# A minibinder against immunity protein 7, residue by residue

The starting design was a 94-residue minibinder that laid two helices across the sheet and neighbouring loops of its target, immunity protein 7 of a polymorphic toxin system from Actinomycetes. All structures and binding outcomes here were predicted by computer, and none was measured.

Target sequence: MPILKAEPEVGESIDDPSEDAIFMLLDDIEEGQGNYLIITRTADATGHTYAQTYRNDDGSYLVEYRAGGADRHFQTIAADMRTAHNLLTAWAFELDGWRERAEWSRLEL

Starting binder: MKVVEMEFKGKPMIAARELVKMALKLEDGEPLEVEYDDGIIVRMVNRNGVVTMRIEGVGIVEELELDLEEDDPYDFLDAVRRVLMKISRKLKSQ

Here is the predicted structure of the unmutated complex.
């Protein structure tokens, strides 16, 4: 059972991606192969623990994570792919201070 | 029946948010159809505080329900997004 599953819009999903695999998936997006990537923690069977990113037309990235529960969707804008990569890997590998790497705001409906 | 025409633009995260906002505003008995330019059709109706949303595209048909009083609309948002992501992948693989 993998711990993480990375699902790009285009191409095959990757179980337990490395930091470099996440970079490669984002570089694919930069080269025009799809627009989003989602990484899910598989231990949460609900699928409500994930981080995801979407490349905007101006080259910035919407980065979002959900922390397992209701009203726990948070988002930020990363200025470029390398910043999005930094945020996604920090979340994926639970690096110390990962939340402090961006100013997150709650997703409002 | 009100019909709204929209552009999907391969943006399931944005489209899902918009669809859920529409669902939350439906009155009892009120139907709505959203037709996307790439052939995705979404039909929703509120019956007694339960919104049924049927999403169709590229041979995929999914039906989701939102109880306006009992369900968490953020769980519904995630469910809608996942259906649209599945459809978007299939659209791009054709």
């Amino acid at each position: 059972m993998p711990i993480l599953k990375a699902e790009p819009e285009v191409g095959e999903s990757i179980d337990d991606p490395s930091e470099d695999a996440i970079f490669m998936l984002l570089d694919d997006i930069e080269e025009g192969q799809g627009n989003y990537l989602i990484i899910t923690r598989t231990a949460d069977a609900t699928g409500h623990t994930y981080a995801q990113t979407y490349r905007n037309d101006d080259g910035s990235y919407l980065v979002e994570y959900r922390a397992g529960g209701a009203d726990r969707h948070f988002q930020t804008i990363a200025a470029d792919m390398r910043t999005a990569h930094n945020l996604l890997t920090a979340w994926a590998f639970e690096l110390d201070g990962w939340r402090e790497r961006a100013e997150w705001s709650r997703l409002e409906l | 029946m009100k019909v709204v025409e929209m552009e999907f633009k391969g943006k399931p995260m944005i489209a899902a948010r918009e669809l859920v906002k529409m669902a939350l505003k439906l009155e009892d008995g009120e139907p709505l159809e959203v037709e996307y330019d790439d052939g995705i059709i979404v039909r929703m109706v509120n019956r007694n505080g339960v919104v049924t949303m049927r999403i169709e595209g590229v041979g995929i048909v999914e039906e989701l329900e939102l109880d306006l009083e009992e369900d968490d609309p953020y769980d519904f948002l995630d469910a809608v997004r996942r259906v649209l992501m599945k459809i978007s992948r299939k659209l791009k693989s054709q």

On the binder's helix 1, Met13 rested against target Tyr36, Gln52, Thr53 and Tyr54, while Arg17, Val20 and Lys21 met the leucines of the target's C-terminal tail, Leu107 and Leu109. Helix 2 made more polar contacts. Its Tyr74 lay between target His73 and the tail, its Asp75 and Asp78 paired with target Arg66, and its Ser88, Arg89 and Lys92 gathered around target Glu9.

Each variant was made from, and compared with, the best design up to that point, called the parent sequence.

## The target's sheet and the start of helix 2

With M13F/D72E, predicted binding was stronger. Binder Phe13 kept methionine's neighbours, and its flat ring may have fitted better beside target Tyr36 and Tyr54. Glu72, in the loop before helix 2, still touched target Ala70 but lacked aspartate's salt bridge to target Arg66. Neither swap could be credited separately, and both entered the parent sequence.

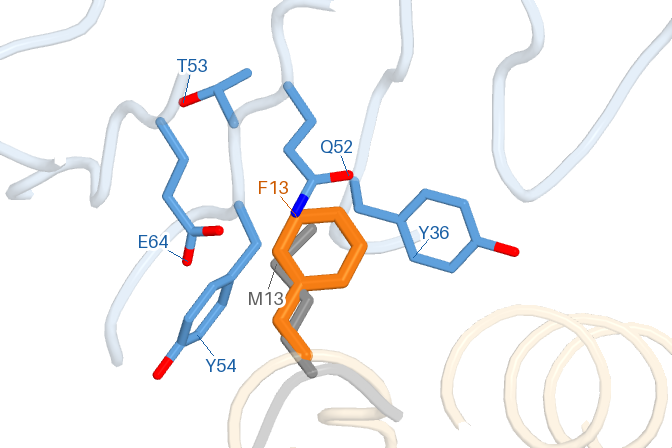
M13F, with the old side chain in gray, the new in orange, and target Tyr36, Gln52, Thr53 and Tyr54 in blue. These views use one predicted model apiece and draw its polar contacts as dashes; the discussion ignores those that don't recur across predictions.

V20R/Y74Q/D75H was far less likely to bind, by the model. In the parent sequence, Val20 and Tyr74 touched target Leu109, and Asp75 paired with target Arg66. The variant could not be placed reliably, so its contacts were unknown, but removing nonpolar surface and a negative charge together plausibly undermined this region.

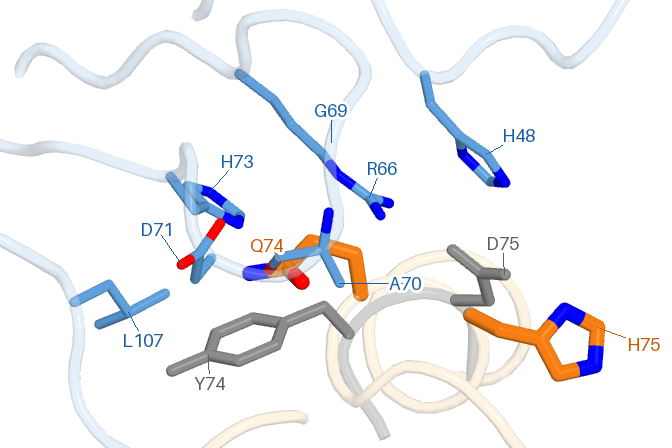
Y74Q/D75H laid onto the earlier design's pose, near target His48, Arg66, His73 and Leu107.

Computed binding went down with F13Y/R81K. Binder Tyr13 left phenylalanine's site for target Leu62 and Glu64. On helix 2, Lys81 exchanged arginine's contact with target Gln52 for a hydrogen bond to target Tyr50 and a salt bridge to target Glu64. These polar gains apparently fell short of offsetting the losses.

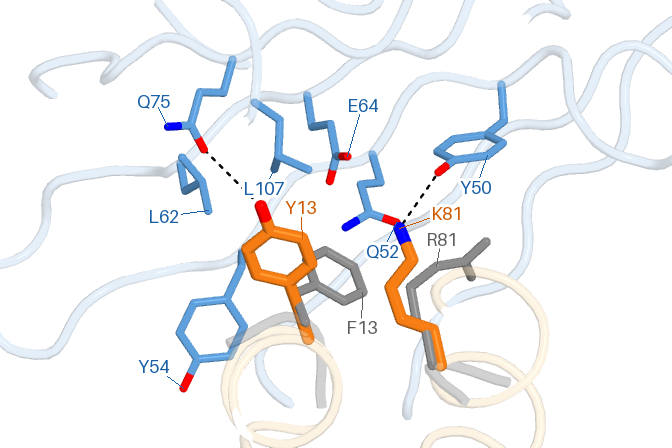
F13Y/R81K among target Tyr50, Gln52, Tyr54, Leu62 and Glu64.

E72A/P73M, at the start of helix 2, was inferior by the score. Binder Met73 settled against target Leu109, which proline had only grazed, but binder Ala72 lost touch with target Ala70. Farther away, the binder's Phe13 came off target Tyr36 and Thr53, suggesting that the disturbance spread across the interface.

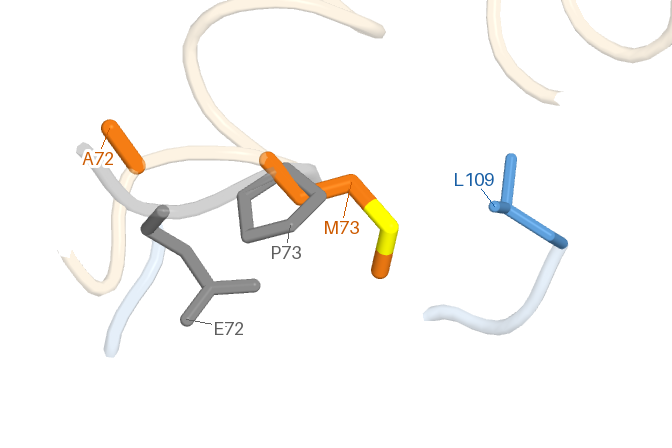
E72A/P73M near target Leu109, with the old binder laid onto the new pose.

F13Y alone gave weaker predicted binding. The tyrosine hydrogen-bonded to target Gln52 and reached target Leu62, but lost target Tyr36 and Thr53 as the binder shifted. Tyrosine differs from phenylalanine only by a hydroxyl, so that group's bulk or need for a polar partner probably unseated the ring.

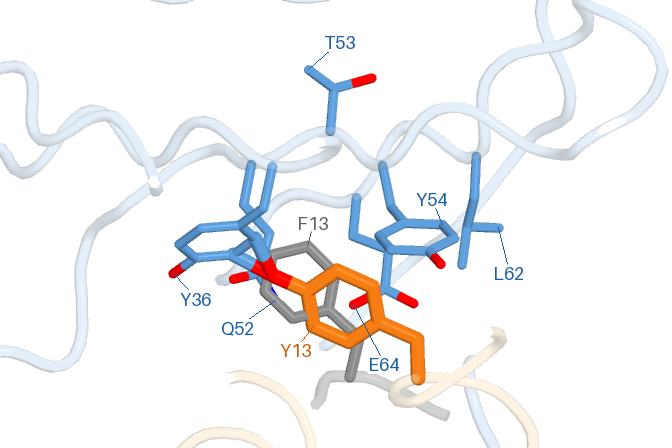
F13Y beside target Tyr36, Gln52, Thr53, Tyr54 and Leu62.

For P12F/E72Q/L77V, computed binding fell steeply. Binder Phe12 met target Tyr36 as proline had, but binder Gln72 lost target Ala70, and the shortened side chain at 77 scarcely reached target Leu109. The binder's Phe13 also moved from target Tyr36 and Gln52 to His73 and Leu107, perhaps crowded by the new ring next door.

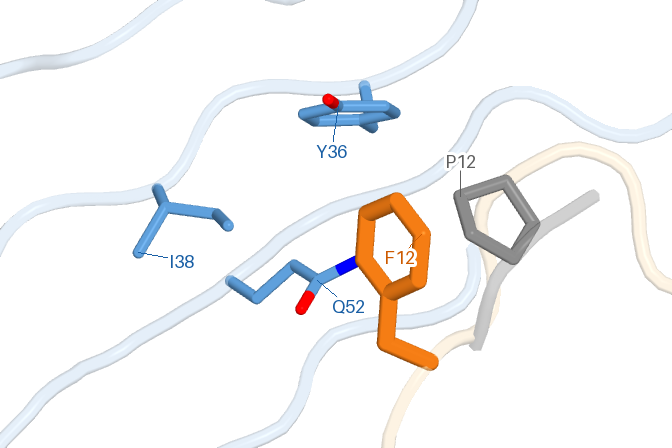
P12F with target Tyr36, Ile38 and Gln52.

## Along helix 1

I14K made the design much less likely to bind, by the model. Binder Ile14 had leaned on target Tyr54, and with lysine there no dependable arrangement of the complex emerged. The swap replaced a branched hydrocarbon with a flexible, charged chain, but there were no new contacts to explain the drop.

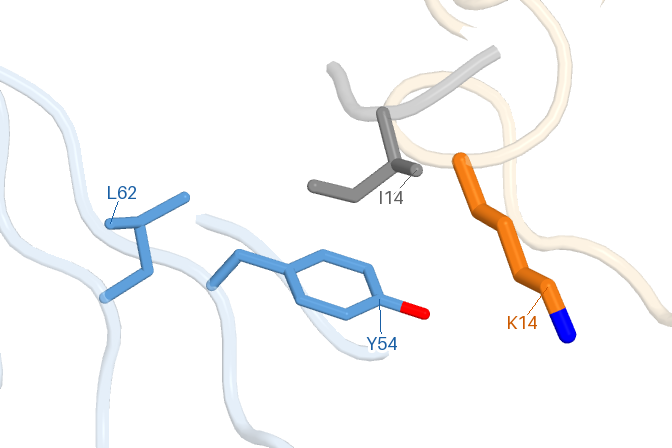
I14K near target Tyr54 and Leu62.

Predicted binding was weaker with P12M. Methionine retained proline's contact with target Tyr36, while binder Phe13 lost target Thr53 and binder Arg17 lost target Gln75 and Leu107. Proline's rigid ring suits the beginning of a helix and may have helped position this one, a reading that also fitted the variant containing P12F.

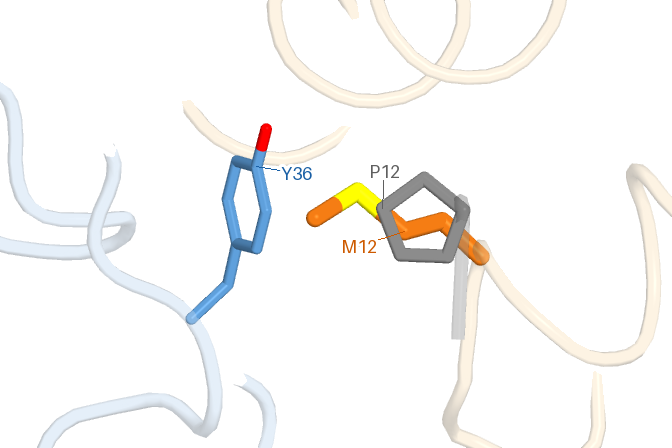
P12M beside target Tyr36.

K21R was superior by the score and was carried forward. Arginine lay against target Leu109 as lysine had, and added a hydrogen bond to the backbone of target Glu108. Its longer reach and broad, hydrogen-donating guanidinium group may have suited the tail in this setting.

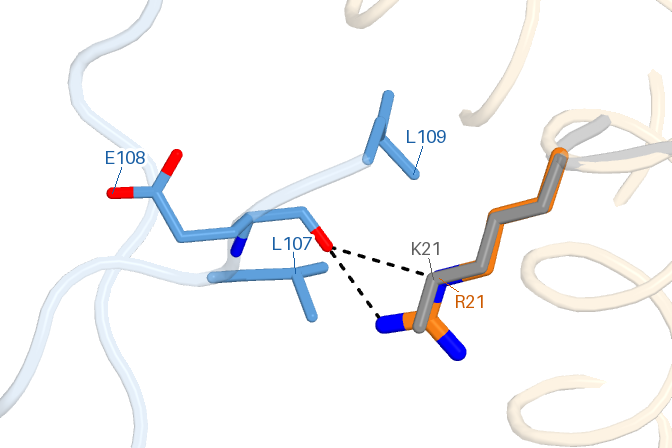
K21R alongside target Leu107, Glu108 and Leu109.

## Both helices across the sheet

P73L/K92R, at opposite ends of helix 2, sent computed binding sharply down. Binder Leu73 made fuller contact with target Leu109, although binder Val20 lost its own. Binder Arg92 preserved the salt bridge to target Glu9 but not lysine's hydrogen bond to target Asn35. Removing another proline from a helix start may have mattered, but neither swap was tested alone.

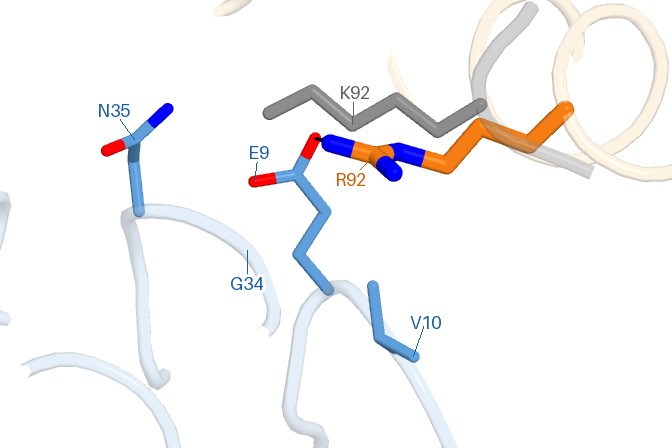
K92R near target Glu9, Val10, Gly34 and Asn35.

With I14K/R17P/R81Q, predicted binding was far stronger, and this variant became the parent sequence. Binder Lys14 rested on target Tyr54, which isoleucine had no longer steadily touched. Binder Pro17 kept target Leu107 while giving up arginine's links to target Glu64 and Gln75. Binder Gln81 retained a hydrogen bond to target Gln52 and added one to target Tyr50.

Replacing two bulky arginines may have let the helices sit more comfortably, though no single swap earned the credit. I14K had fared very poorly alone, so its effect seemed to depend on its surroundings.

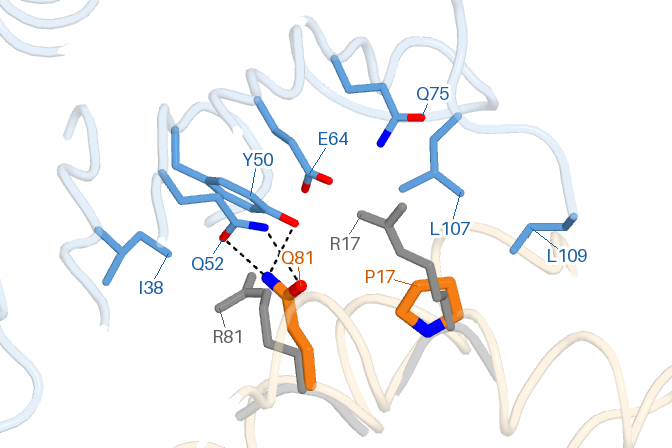
R17P/R81Q among target Tyr50, Gln52, Glu64, Gln75 and Leu107.

F13W/K14T/R21K was markedly inferior by the score. The binder shifted, and its Trp13 lost target Gln52 and Thr53 while picking up target Leu62. Its Thr14 no longer held target Tyr54, and its Lys21 lacked the bond to target Glu108. As with tyrosine, a ring larger than phenylalanine's may have fitted badly, though the other swaps clouded that inference.

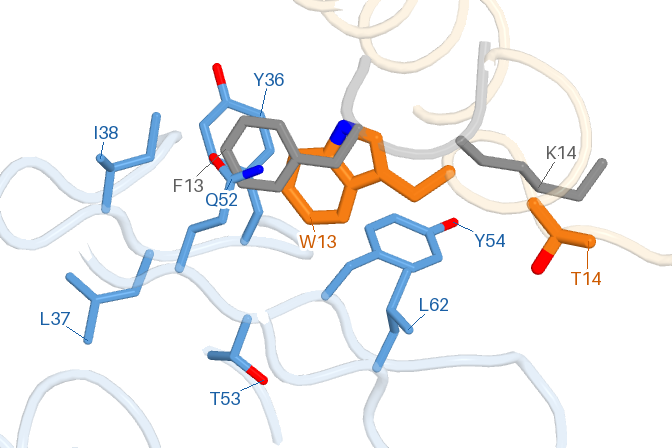
F13W/K14T with target Tyr36, Gln52, Thr53, Tyr54 and Leu62.

## Helix 2 and the target's loops

Y74E greatly weakened predicted binding. Binder Tyr74 had touched target Ala70, Asp71, His73 and Leu109 and hydrogen-bonded to the backbone of target Leu107, bridging a loop and the tail. Glutamate found backbone hydrogen bonds at target Asp71 and Arg72, but lost target His73 and the tail. Its negative charge also lay close to that of target Asp71, probably adding repulsion to the lost packing.

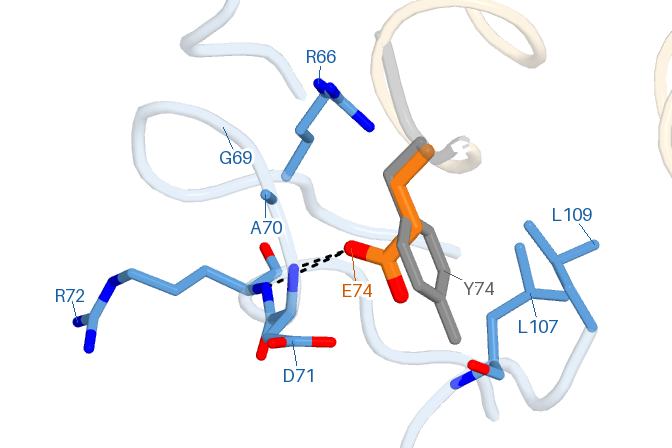
Y74E among target Arg66, Ala70, Asp71, Arg72, Leu107 and Leu109.

By the model, E72F/Y74K/R82W was much less likely to bind. Binder Lys74 still reached the tail but lost target Asp71 and His73. Neither new aromatic side chain found a lasting partner, whereas binder Glu72 had touched target Ala70 and binder Arg82 had bonded to target Gly47. Added hydrophobic bulk appeared to offer little at those sites.

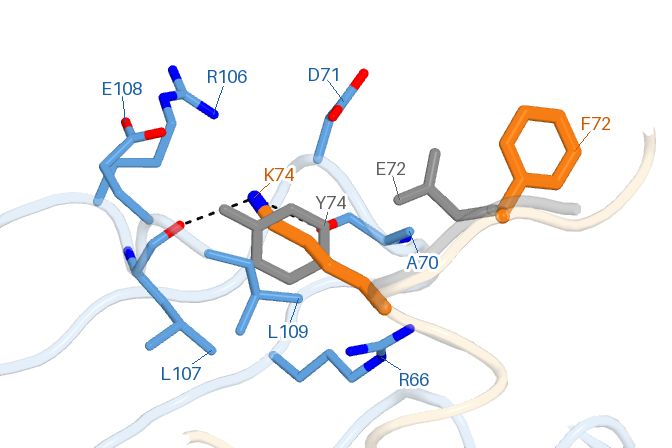
E72F/Y74K near target Ala70, Asp71, Leu107 and Leu109.

Computed binding dropped a long way with K14D/Y74E. Binder Asp14 left target Tyr54 and only brushed target Leu62, while binder Glu74 again missed the tail. The binder's Lys9 and Lys11 also lost their salt bridges to target Asp57. Since Y74E alone had been so costly, the share due to K14D remained unclear.

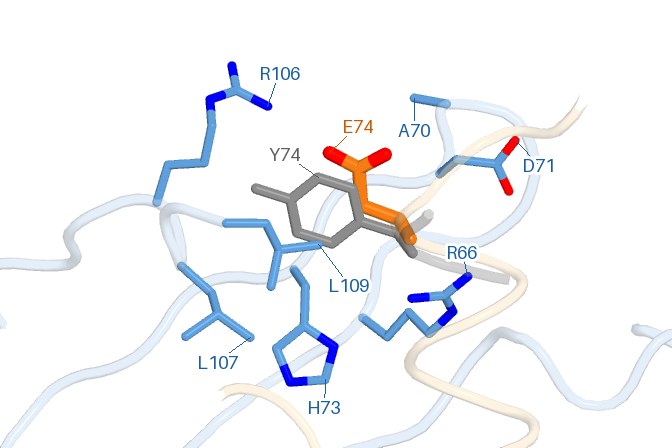
Y74E with target Arg66, Asp71, His73, Leu107 and Leu109.

R82S proved far inferior by the score. Binder Arg82 had hydrogen-bonded to the backbone of target Gly47, and serine made no persistent contact. With tryptophan also unable to engage there, the position seemed to need a long, flexible hydrogen-bond donor, although that bond alone might not explain so large a fall.

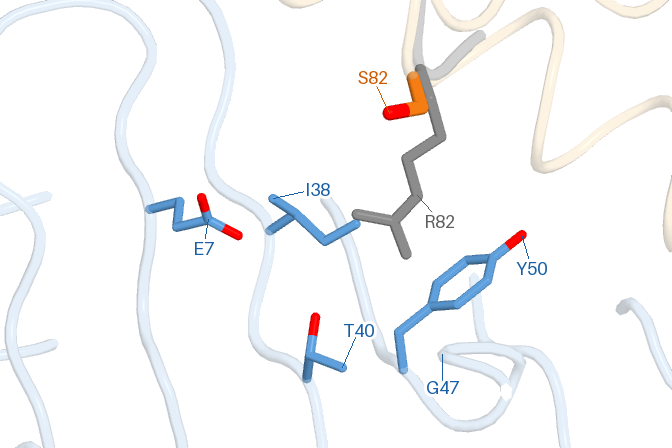
R82S near target Glu7, Thr40, Gly47 and Tyr50.

## Helix 1 and the target's tail

G10N/P17I/R21Y had much weaker predicted binding. Binder Ile17 and Tyr21 preserved their predecessors' tail contacts, while the binder's loop position 10 went from skimming target Glu9 and Asn35 to skimming target Tyr54. Nearby, binder Lys9 and Lys11 lost target Asp57, and binder Lys14 lost target Tyr54. Glycine may have allowed a loop shape that asparagine disturbed, but that swap was never isolated.

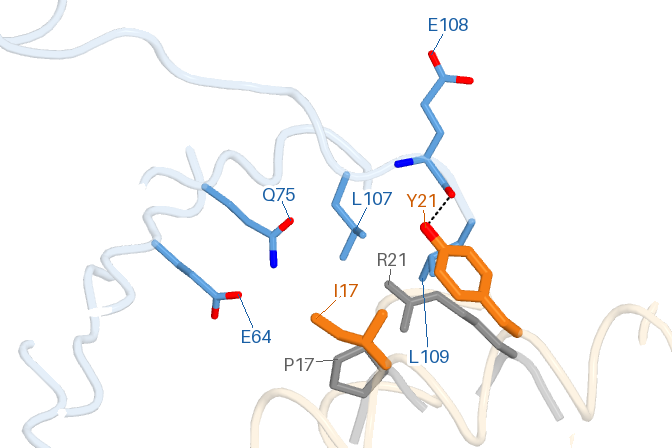
P17I/R21Y beside target Leu107, Glu108 and Leu109.

R21K left computed binding essentially unchanged, and the parent sequence kept arginine. Lysine maintained contact with target Leu109 without the hydrogen bond to target Glu108. That bond had accompanied a gain earlier, but appeared dispensable in this later background.

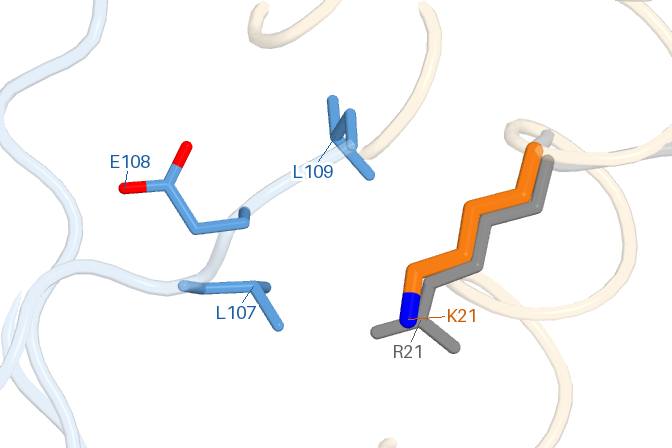
R21K alongside target Leu107, Glu108 and Leu109.

## The interface as a whole

The best design overall carried M13F/I14K/R17P/K21R/D72E/R81Q. Its predicted binding was far stronger than the starting design's, and its interface was modelled with confidence.

Final binder: MKVVEMEFKGKPFKAAPELVRMALKLEDGEPLEVEYDDGIIVRMVNRNGVVTMRIEGVGIVEELELDLEEDEPYDFLDAVQRVLMKISRKLKSQ

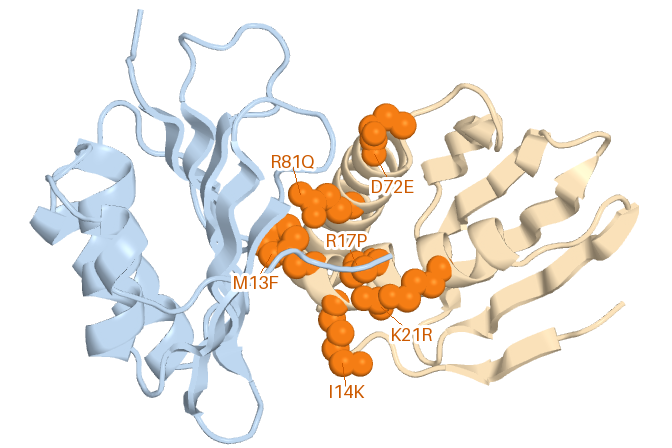
The final complex, with the target in pale blue, the binder in pale orange and side chains that differ from the start as orange spheres.

The predictions favored two aromatic anchors on the binder: phenylalanine at 13, against the target's sheet around Tyr36 and Tyr54, and tyrosine at 74, between target His73 and the tail. Along helix 2 they favored polar side chains with matching partners: Asp75 for target Arg66, Gln81 for target Tyr50 and Gln52, Lys92 for target Glu9, and especially Arg82 for the backbone of target Gly47. Binder Lys14, Pro17 and Gln81 were supported as a set, while either arginine or lysine served at 21 in the final background.

The predictions disfavored enlarging the binder's ring at 13, putting a charge at 74, shortening Arg82 or replacing Pro12. Changes to binder Gly10 and Pro73 also looked risky, though they appeared only in combinations. A new hydrogen bond or salt bridge did not rescue predicted binding when either aromatic anchor lost its seat.